Student: The target is serine/threonine-protein kinase B from Cyanobacteriota.

Target sequence: MSIIQKLLHDYNQGYRDFSGIRLHGMNLESLAFSGINLSQADLSGANLNGADLSRANLNQANLTNTDLRGADLSGAKLQNVNLIGADLRSASLVGADLTQADLRSADLEGADLGGTNLDAVDFSGSNLCNVNFEGACMENTHLDGAQYQGADRQPLAVCSQSANTGTPHRWRSWGLH

Starting minibinder: RKITKFELFRALRKVAKKDPSGQDLLTEFIYNAAKSSDLKAPIREFMEQLEEAFKDGKISKEAYESFMRILRAVLAQ

Computed backbone of the complex, before any changes:
């Protein structure tokens, strides 16, 4: 039984905690892993094209050079994740938490980042063309050399909210068009 | 016209998807190139690593030749 077959078997049996798993370079295309815990996993160079990772825990995972085109990462926990050079074209990251993620030179063209927490994210040199940033918060983000033609935005100035009203502060878009 | 960083990455990934024998070296290259303002030094280092891997039989001939063709084209522009 391959590592992937065993992972699928355990997942289908209801196991969710695969933190630290080594899946470097593996082909996980179109697999359904909603709610899976892959925190601190090594997924570098993996193929996750079209995978369902909605509500997954990917905190501190290594996703360097990962193919995530069209993946569903909605509601995922991606704090401190390494996404350097990842291909996220057309991925959904709606409502994801990317706090302190490293996305240097990542390709997010056409990705949906609506409602994301982007506090302290490094987008340096990334492709953000045609990205949806509506409802996202981009406090302390790094954008040096990023491309953002056609980015749709009304990002929030503050990414965290207190228990008070719970409504994040919103201000201006940053994209050129 | 010049080949962009993202066009380069896409082309190299396409080679690795067809033939994954060079996938680890590509991941290292992407990591280094993604952090660099100049692609020429990371490209030359990658080409040296590919040559060594090919001599050691660790990368297929087809993948090696496809990677080298793309990388040479970028260096020539």

Tutor: The structures and binding effects here are all computed rather than measured, so they may be mistaken.

Student: Round one is I30V. Binder I30, on helix 2, rests against target N65 and G85. What is the predicted consequence for target engagement?

Tutor: Probably stronger engagement, so this becomes the current lead. V30 keeps both contacts with one less carbon, which suggests that a smaller hydrophobic side chain fits these target loops more comfortably.

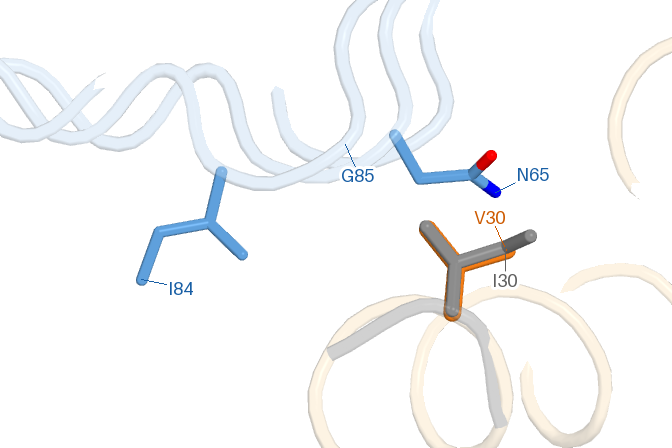
I30V beside target N65, I84 and G85, with the old side chain gray, the new one orange and target residues blue. Throughout, dashed lines are the polar contacts of just the one model drawn; the discussion ignores those that don't recur across predictions.

Student: Binder L26, on helix 2, only grazes target N65. Is the L26Y variant predicted to bind more tightly than the current lead?

Tutor: No; predicted binding is far weaker. Y26 lies against target N65 and hydrogen-bonds to it, but binder R13 loses its bonds to target N65 and G85, pairing with D87 near the positive R89. The larger ring may displace that arginine.

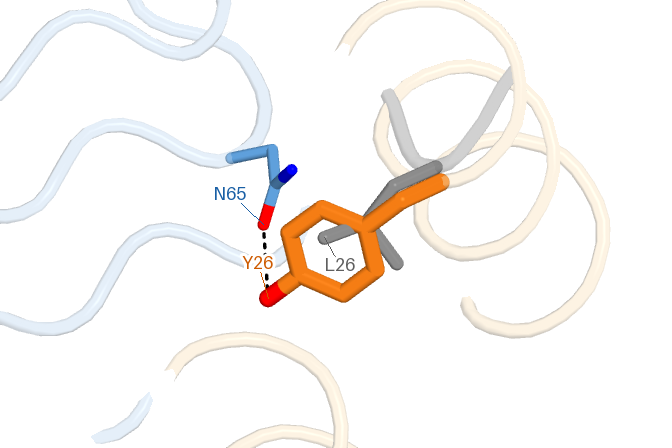
L26Y beside target N65.

Student: Binder Q23 hydrogen-bonds to the backbone of target G45, and binder V30 contacts target N65 and G85. Would you expect Q23G/V30Q to destabilise the complex?

Tutor: Yes, it is likely destabilised. The binder shifts, with G23 just brushing target W174 and Q30 bonding to target N65 and, through backbone, S105. The lost G45 bond, a flexible glycine in the helix, or polarity at position 30 could each contribute.

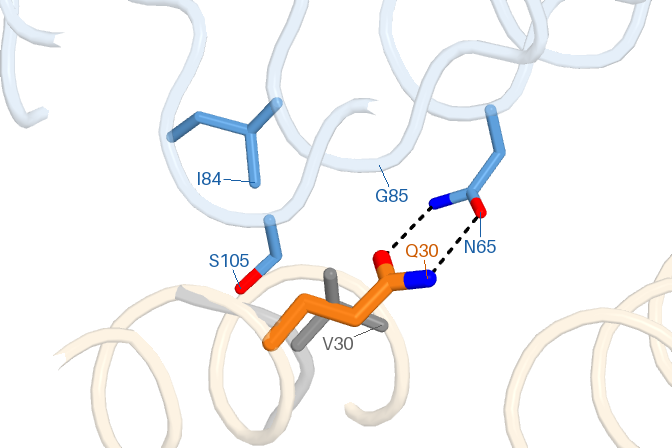
V30Q with target N65, I84, G85 and S105, the old binder overlaid on the new pose.

Student: Binder R13, on helix 1, hydrogen-bonds to target N65 and the G85 backbone. Predict the consequence of R13L for engagement.

Tutor: Probably much weaker engagement. The binder can no longer be placed reliably, plausibly because leucine's side chain can make neither hydrogen bond.

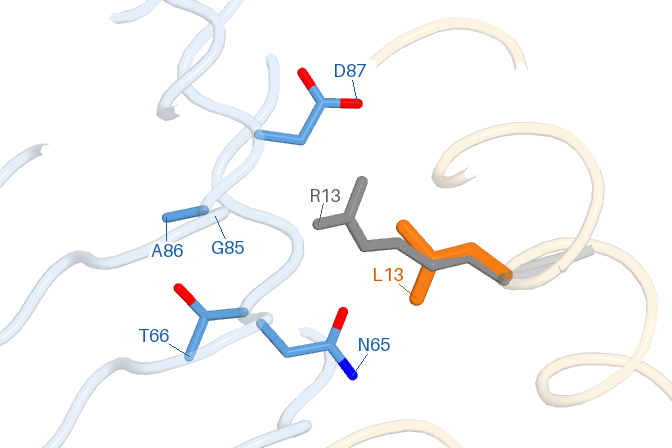
R13L overlaid on the earlier pose, near target N65, G85 and D87.

Student: Binder F9 skims target G85 and S105, while binder Y31 lies against target T64 and I84. Is F9L/Y31F expected to bind more tightly than the current lead?

Tutor: No; modelled binding is far weaker, with no dependable pose. Either the ring at position 9 or the hydroxyl at 31 might matter, but this round cannot separate them.

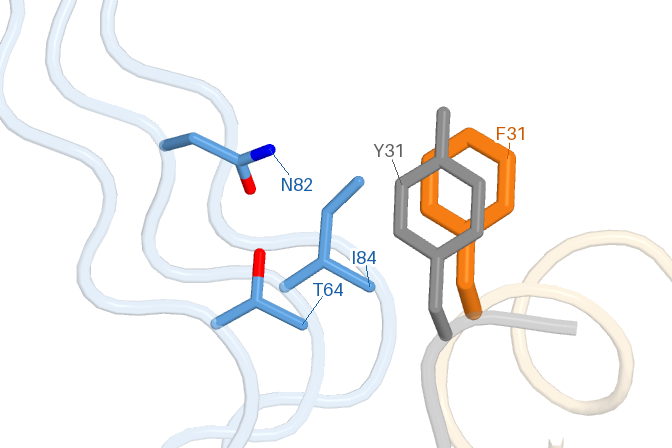
Y31F beside target T64, N82 and I84.

Student: Q23Y replaces the binder glutamine that bonds to the backbone of target G45. Would you expect it to destabilise the complex?

Tutor: Yes, likely by a large margin. Y23 touches target G45 without the hydrogen bond, and binder T27 loses contact with target H24. Ring packing seems a poor substitute for the amide's bond.

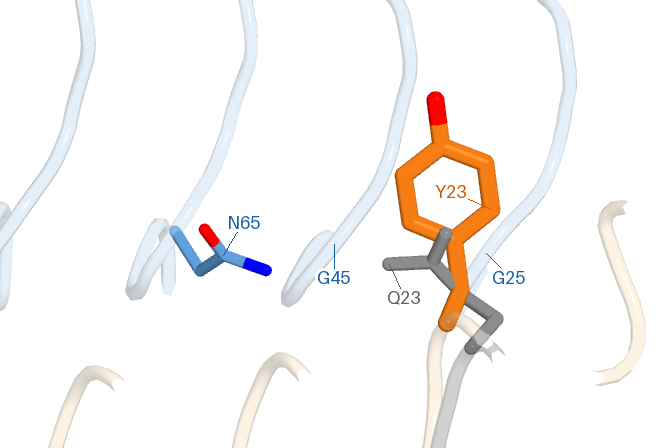
Q23Y beside target G25, G45 and N65.

Student: Return to binder F9 on helix 1, in faint contact with target G85 and S105. What do you predict for engagement with F9W?

Tutor: Probably weaker engagement. W9 still hardly reaches those residues, while binder T27 loses target H24 and binder K17 leaves target R69. The extra bulk may nudge the helices without adding useful packing.

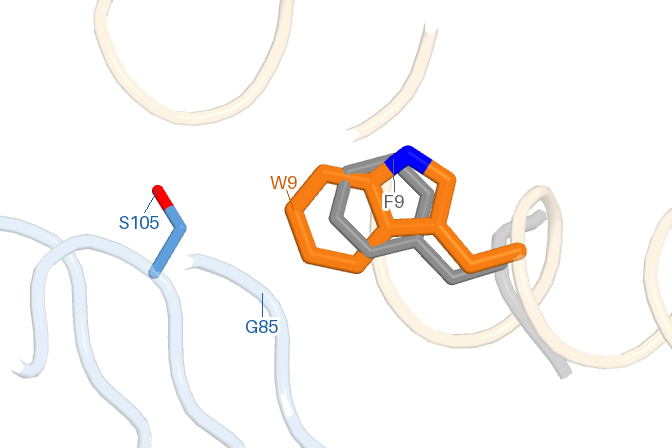
F9W beside target G85 and S105.

Student: Binder F6 nestles against target S105, D107, S126 and N127, and binder K17 sits near the similarly charged target R69. Is tighter binding predicted for F6G/K17L?

Tutor: No; expected binding is much weaker, and the binder's placement becomes uncertain. Glycine removes the ring and may loosen helix 1, perhaps outweighing any relief of repulsion, though neither mutation is tested alone.

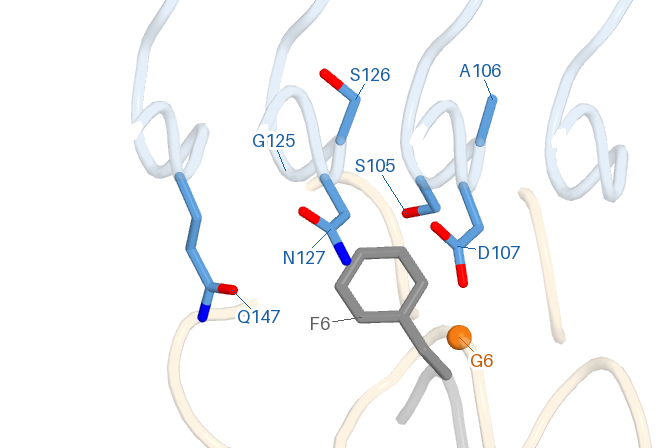
F6G beside target S105, D107, S126 and N127.

Student: Binder L26 grazes target N65, and binder A34 makes a backbone hydrogen bond to target S105. Would L26Y/A34T be expected to destabilise the complex?

Tutor: Yes, likely severely, and no reliable pose emerges. L26Y already fares badly alone. A branched threonine might add crowding, but all we learn is that it fails to rescue the tyrosine.

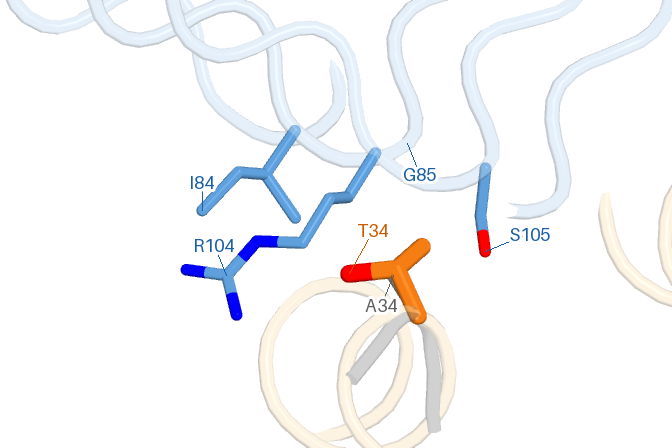
A34T overlaid on the earlier pose, near target I84, G85, R104 and S105.

Student: F9L/K17Q changes the binder ring that skims target G85 and S105, and the lysine near target R69. Predict the effect on engagement.

Tutor: Probably weaker engagement. L9 keeps only faint contacts, and Q17 just reaches target N47 and D67. Binder R13 gains a salt bridge to target D87, and binder T27 trades target H24 for T64. These contacts don't clearly explain the decline.

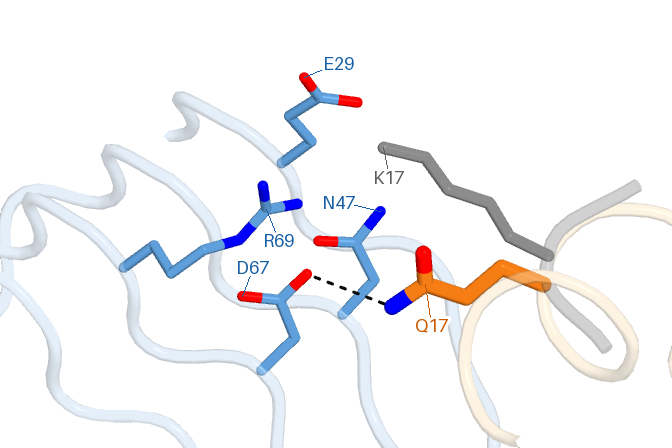
K17Q beside target E29, N47, D67 and R69.

Student: R13N alters the binder arginine that bonds to target N65 and G85. Is this variant modelled to bind more tightly than the current lead?

Tutor: No; predicted binding is far weaker. N13 bonds to target N65 but not G85, and binder T27 loses its own bond to N65. Asparagine is probably too short to bridge the two loops, so polarity alone seems insufficient.

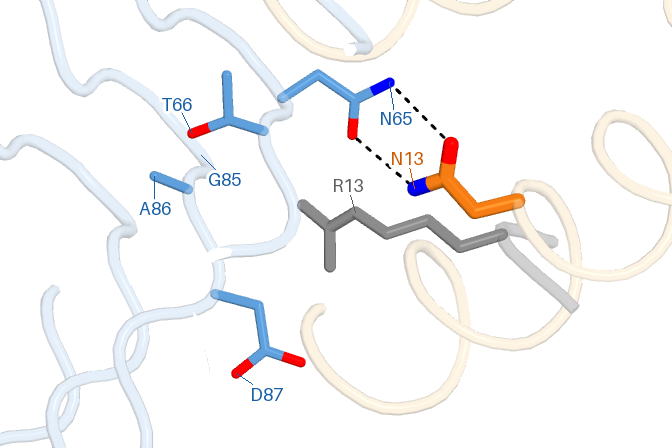
R13N beside target N65, G85 and D87.

Student: Would you expect F6Y, at the binder ring contacting target S105, D107, S126 and N127, to destabilise the complex?

Tutor: Yes, it is likely destabilised. Y6 gains a hydrogen bond to target Q147 but leaves S105, and binder K5 loses its bond to that serine. Accommodating the hydroxyl apparently costs more than the new bond returns.

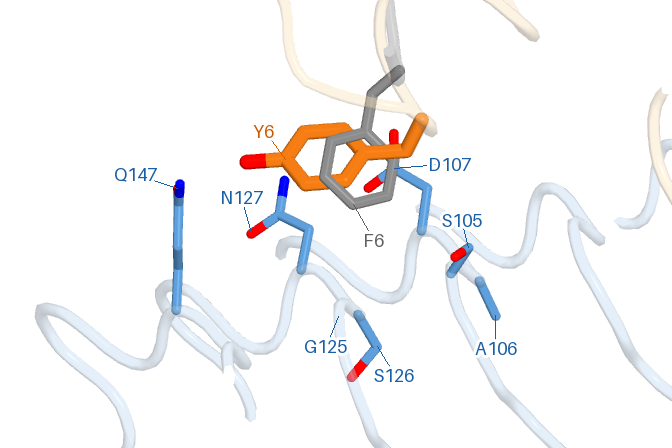
F6Y beside target S105, D107, S126, N127 and Q147.

Student: Binder T27, on helix 2, touches target H24 and N65 and hydrogen-bonds to the latter. Predict the consequence of T27L.

Tutor: Probably much weaker engagement. L27 spreads across target H24, S44, T64 and N65, but the hydrogen bond is gone and binder Y31 loses target T64. A small polar side chain seems to suit this polar patch better.

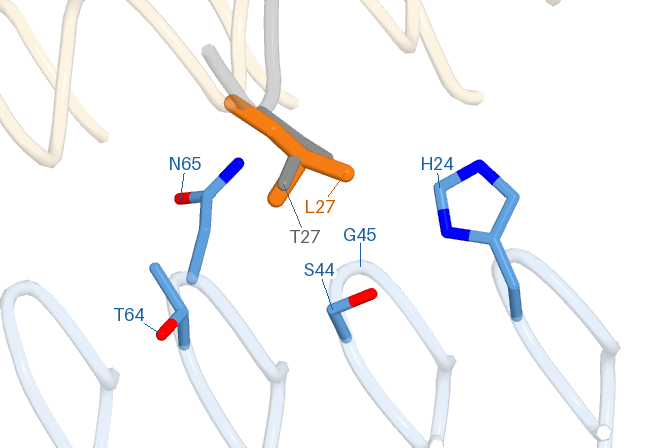
T27L beside target H24, S44, T64 and N65.

Student: Binder K35, on helix 2, leans on target R104, while binder K61, on helix 4, has no lasting target contact. Is K35R/K61E predicted to bind more tightly?

Tutor: No, predicted binding is essentially unchanged, so the current lead still carries only I30V. E61 makes no steady contact. R35 lies against target I84 and R104, where repulsion between the arginines may offset the added packing.

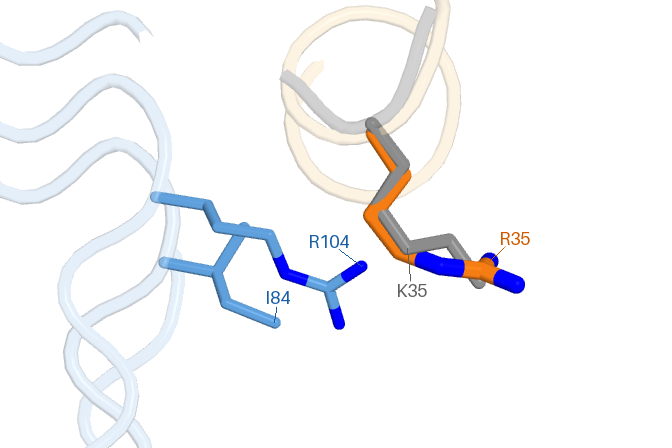
K35R beside target I84 and R104.

Student: Binder F6 covers target S105, D107, S126 and N127, and binder R13 bonds to target N65 and G85. Would you expect F6I/R13K to destabilise the complex?

Tutor: No, stability likely stays about the same, and the current lead stands. I6 retains target S105, D107 and N127, K13 keeps the G85 backbone bond, and binder R10 gains a salt bridge to target E109. Hydrophobic bulk and a long donor may preserve the essentials, although opposing effects could be cancelling.

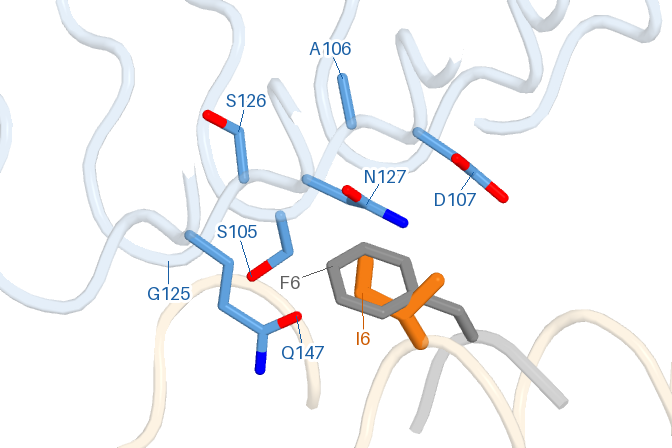
F6I beside target S105, D107, S126 and N127.

Student: Binder A11, on helix 1, has no persistent target contact, and binder K35 rests on target R104. What do you predict for A11R/K35R?

Tutor: Probably stronger engagement, and both mutations join I30V in the current lead. R35 again adds contact with target I84 while staying near the positive R104. R11 finds no steady partner on the target, so the contacts don't explain why this pair outperforms K35R/K61E. Neither mutation can take sole credit.

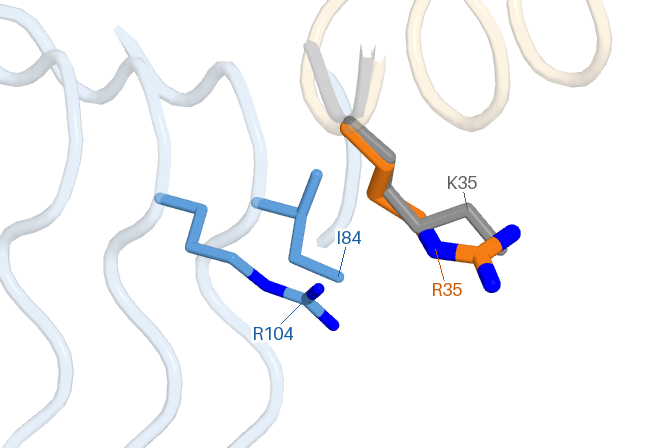
K35R with target I84 and R104.

Student: Binder K5, on helix 1, lies against target S105 and hydrogen-bonds to it and the G125 backbone. Binder R35 contacts target I84 and R104. Is K5L/R35K expected to bind more tightly than the current lead?

Tutor: No; computed binding is weaker. L5 touches target S105 without either bond, and K35 stays near R104's charge without the packing. Binder F6 and A34 also lose their hold on target S105. Either mutation could contribute.

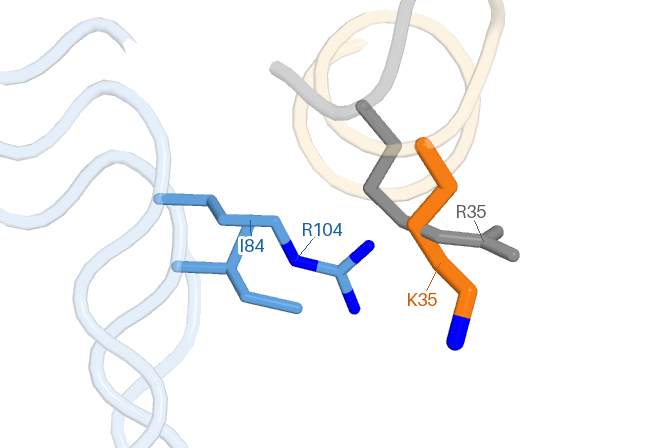
R35K beside target I84 and R104.

Student: Would you expect K5L alone, replacing the binder lysine that bonds to target S105 and G125, to destabilise the complex?

Tutor: Yes, it is likely greatly destabilised. L5 merely rests on target S105, binder F6 and A34 again lose that serine, and binder R13 loses packing against target N65. Lysine's bonds appear to position its neighbours too. The decline is larger than with R35K included, which cautions against assuming that R35 always helps.

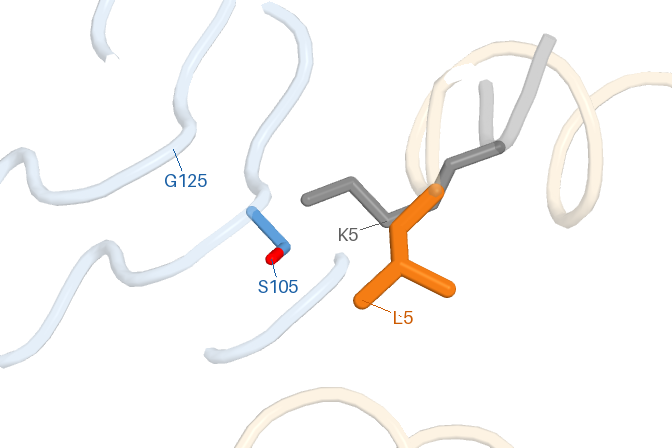
K5L beside target S105 and G125.

Student: Which design comes out best overall?

Tutor: The one carrying A11R/I30V/K35R. It is predicted to bind far better than the starting design, with a confidently modelled interface.

Final sequence: RKITKFELFRRLRKVAKKDPSGQDLLTEFVYNAARSSDLKAPIREFMEQLEEAFKDGKISKEAYESFMRILRAVLAQ

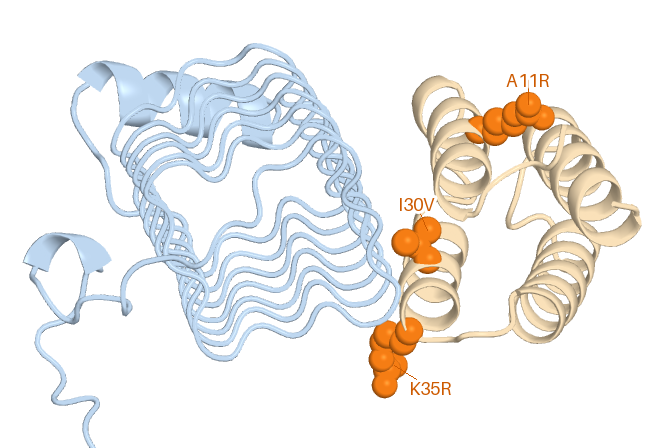
The final complex, with the target pale blue, the binder pale orange and the side chains changed by A11R/I30V/K35R as orange spheres.

Student: So what does this target want from a binder?

Tutor: The predictions favor two helices laid across its loops, with well-placed hydrogen bonds. On binder helix 1, that means lysine at 5 for target S105 and G125, and a long donor at 13 reaching the G85 backbone. Position 6 suits a hydrophobic side chain, and isoleucine there is tolerated together with lysine at 13. Binder R10 pairs with target D107, though its importance is untested.

On binder helix 2, they favor glutamine at 23 for the target's G45 backbone, threonine at 27 for N65, and compact valine at 30 against N65 and G85. Binder Y31 and A34 are sensible to keep, although neither is changed alone, and the arginines at 11 and 35 are supported only as a pair.

They disfavor larger rings at binder positions 9 and 26, short side chains at 13, and trading the hydrogen bonds at 5, 23 or 27 for packing. A new bond, like those from tyrosine at 6 or 26, seems not to pay when it disturbs the existing network around target S105 or N65.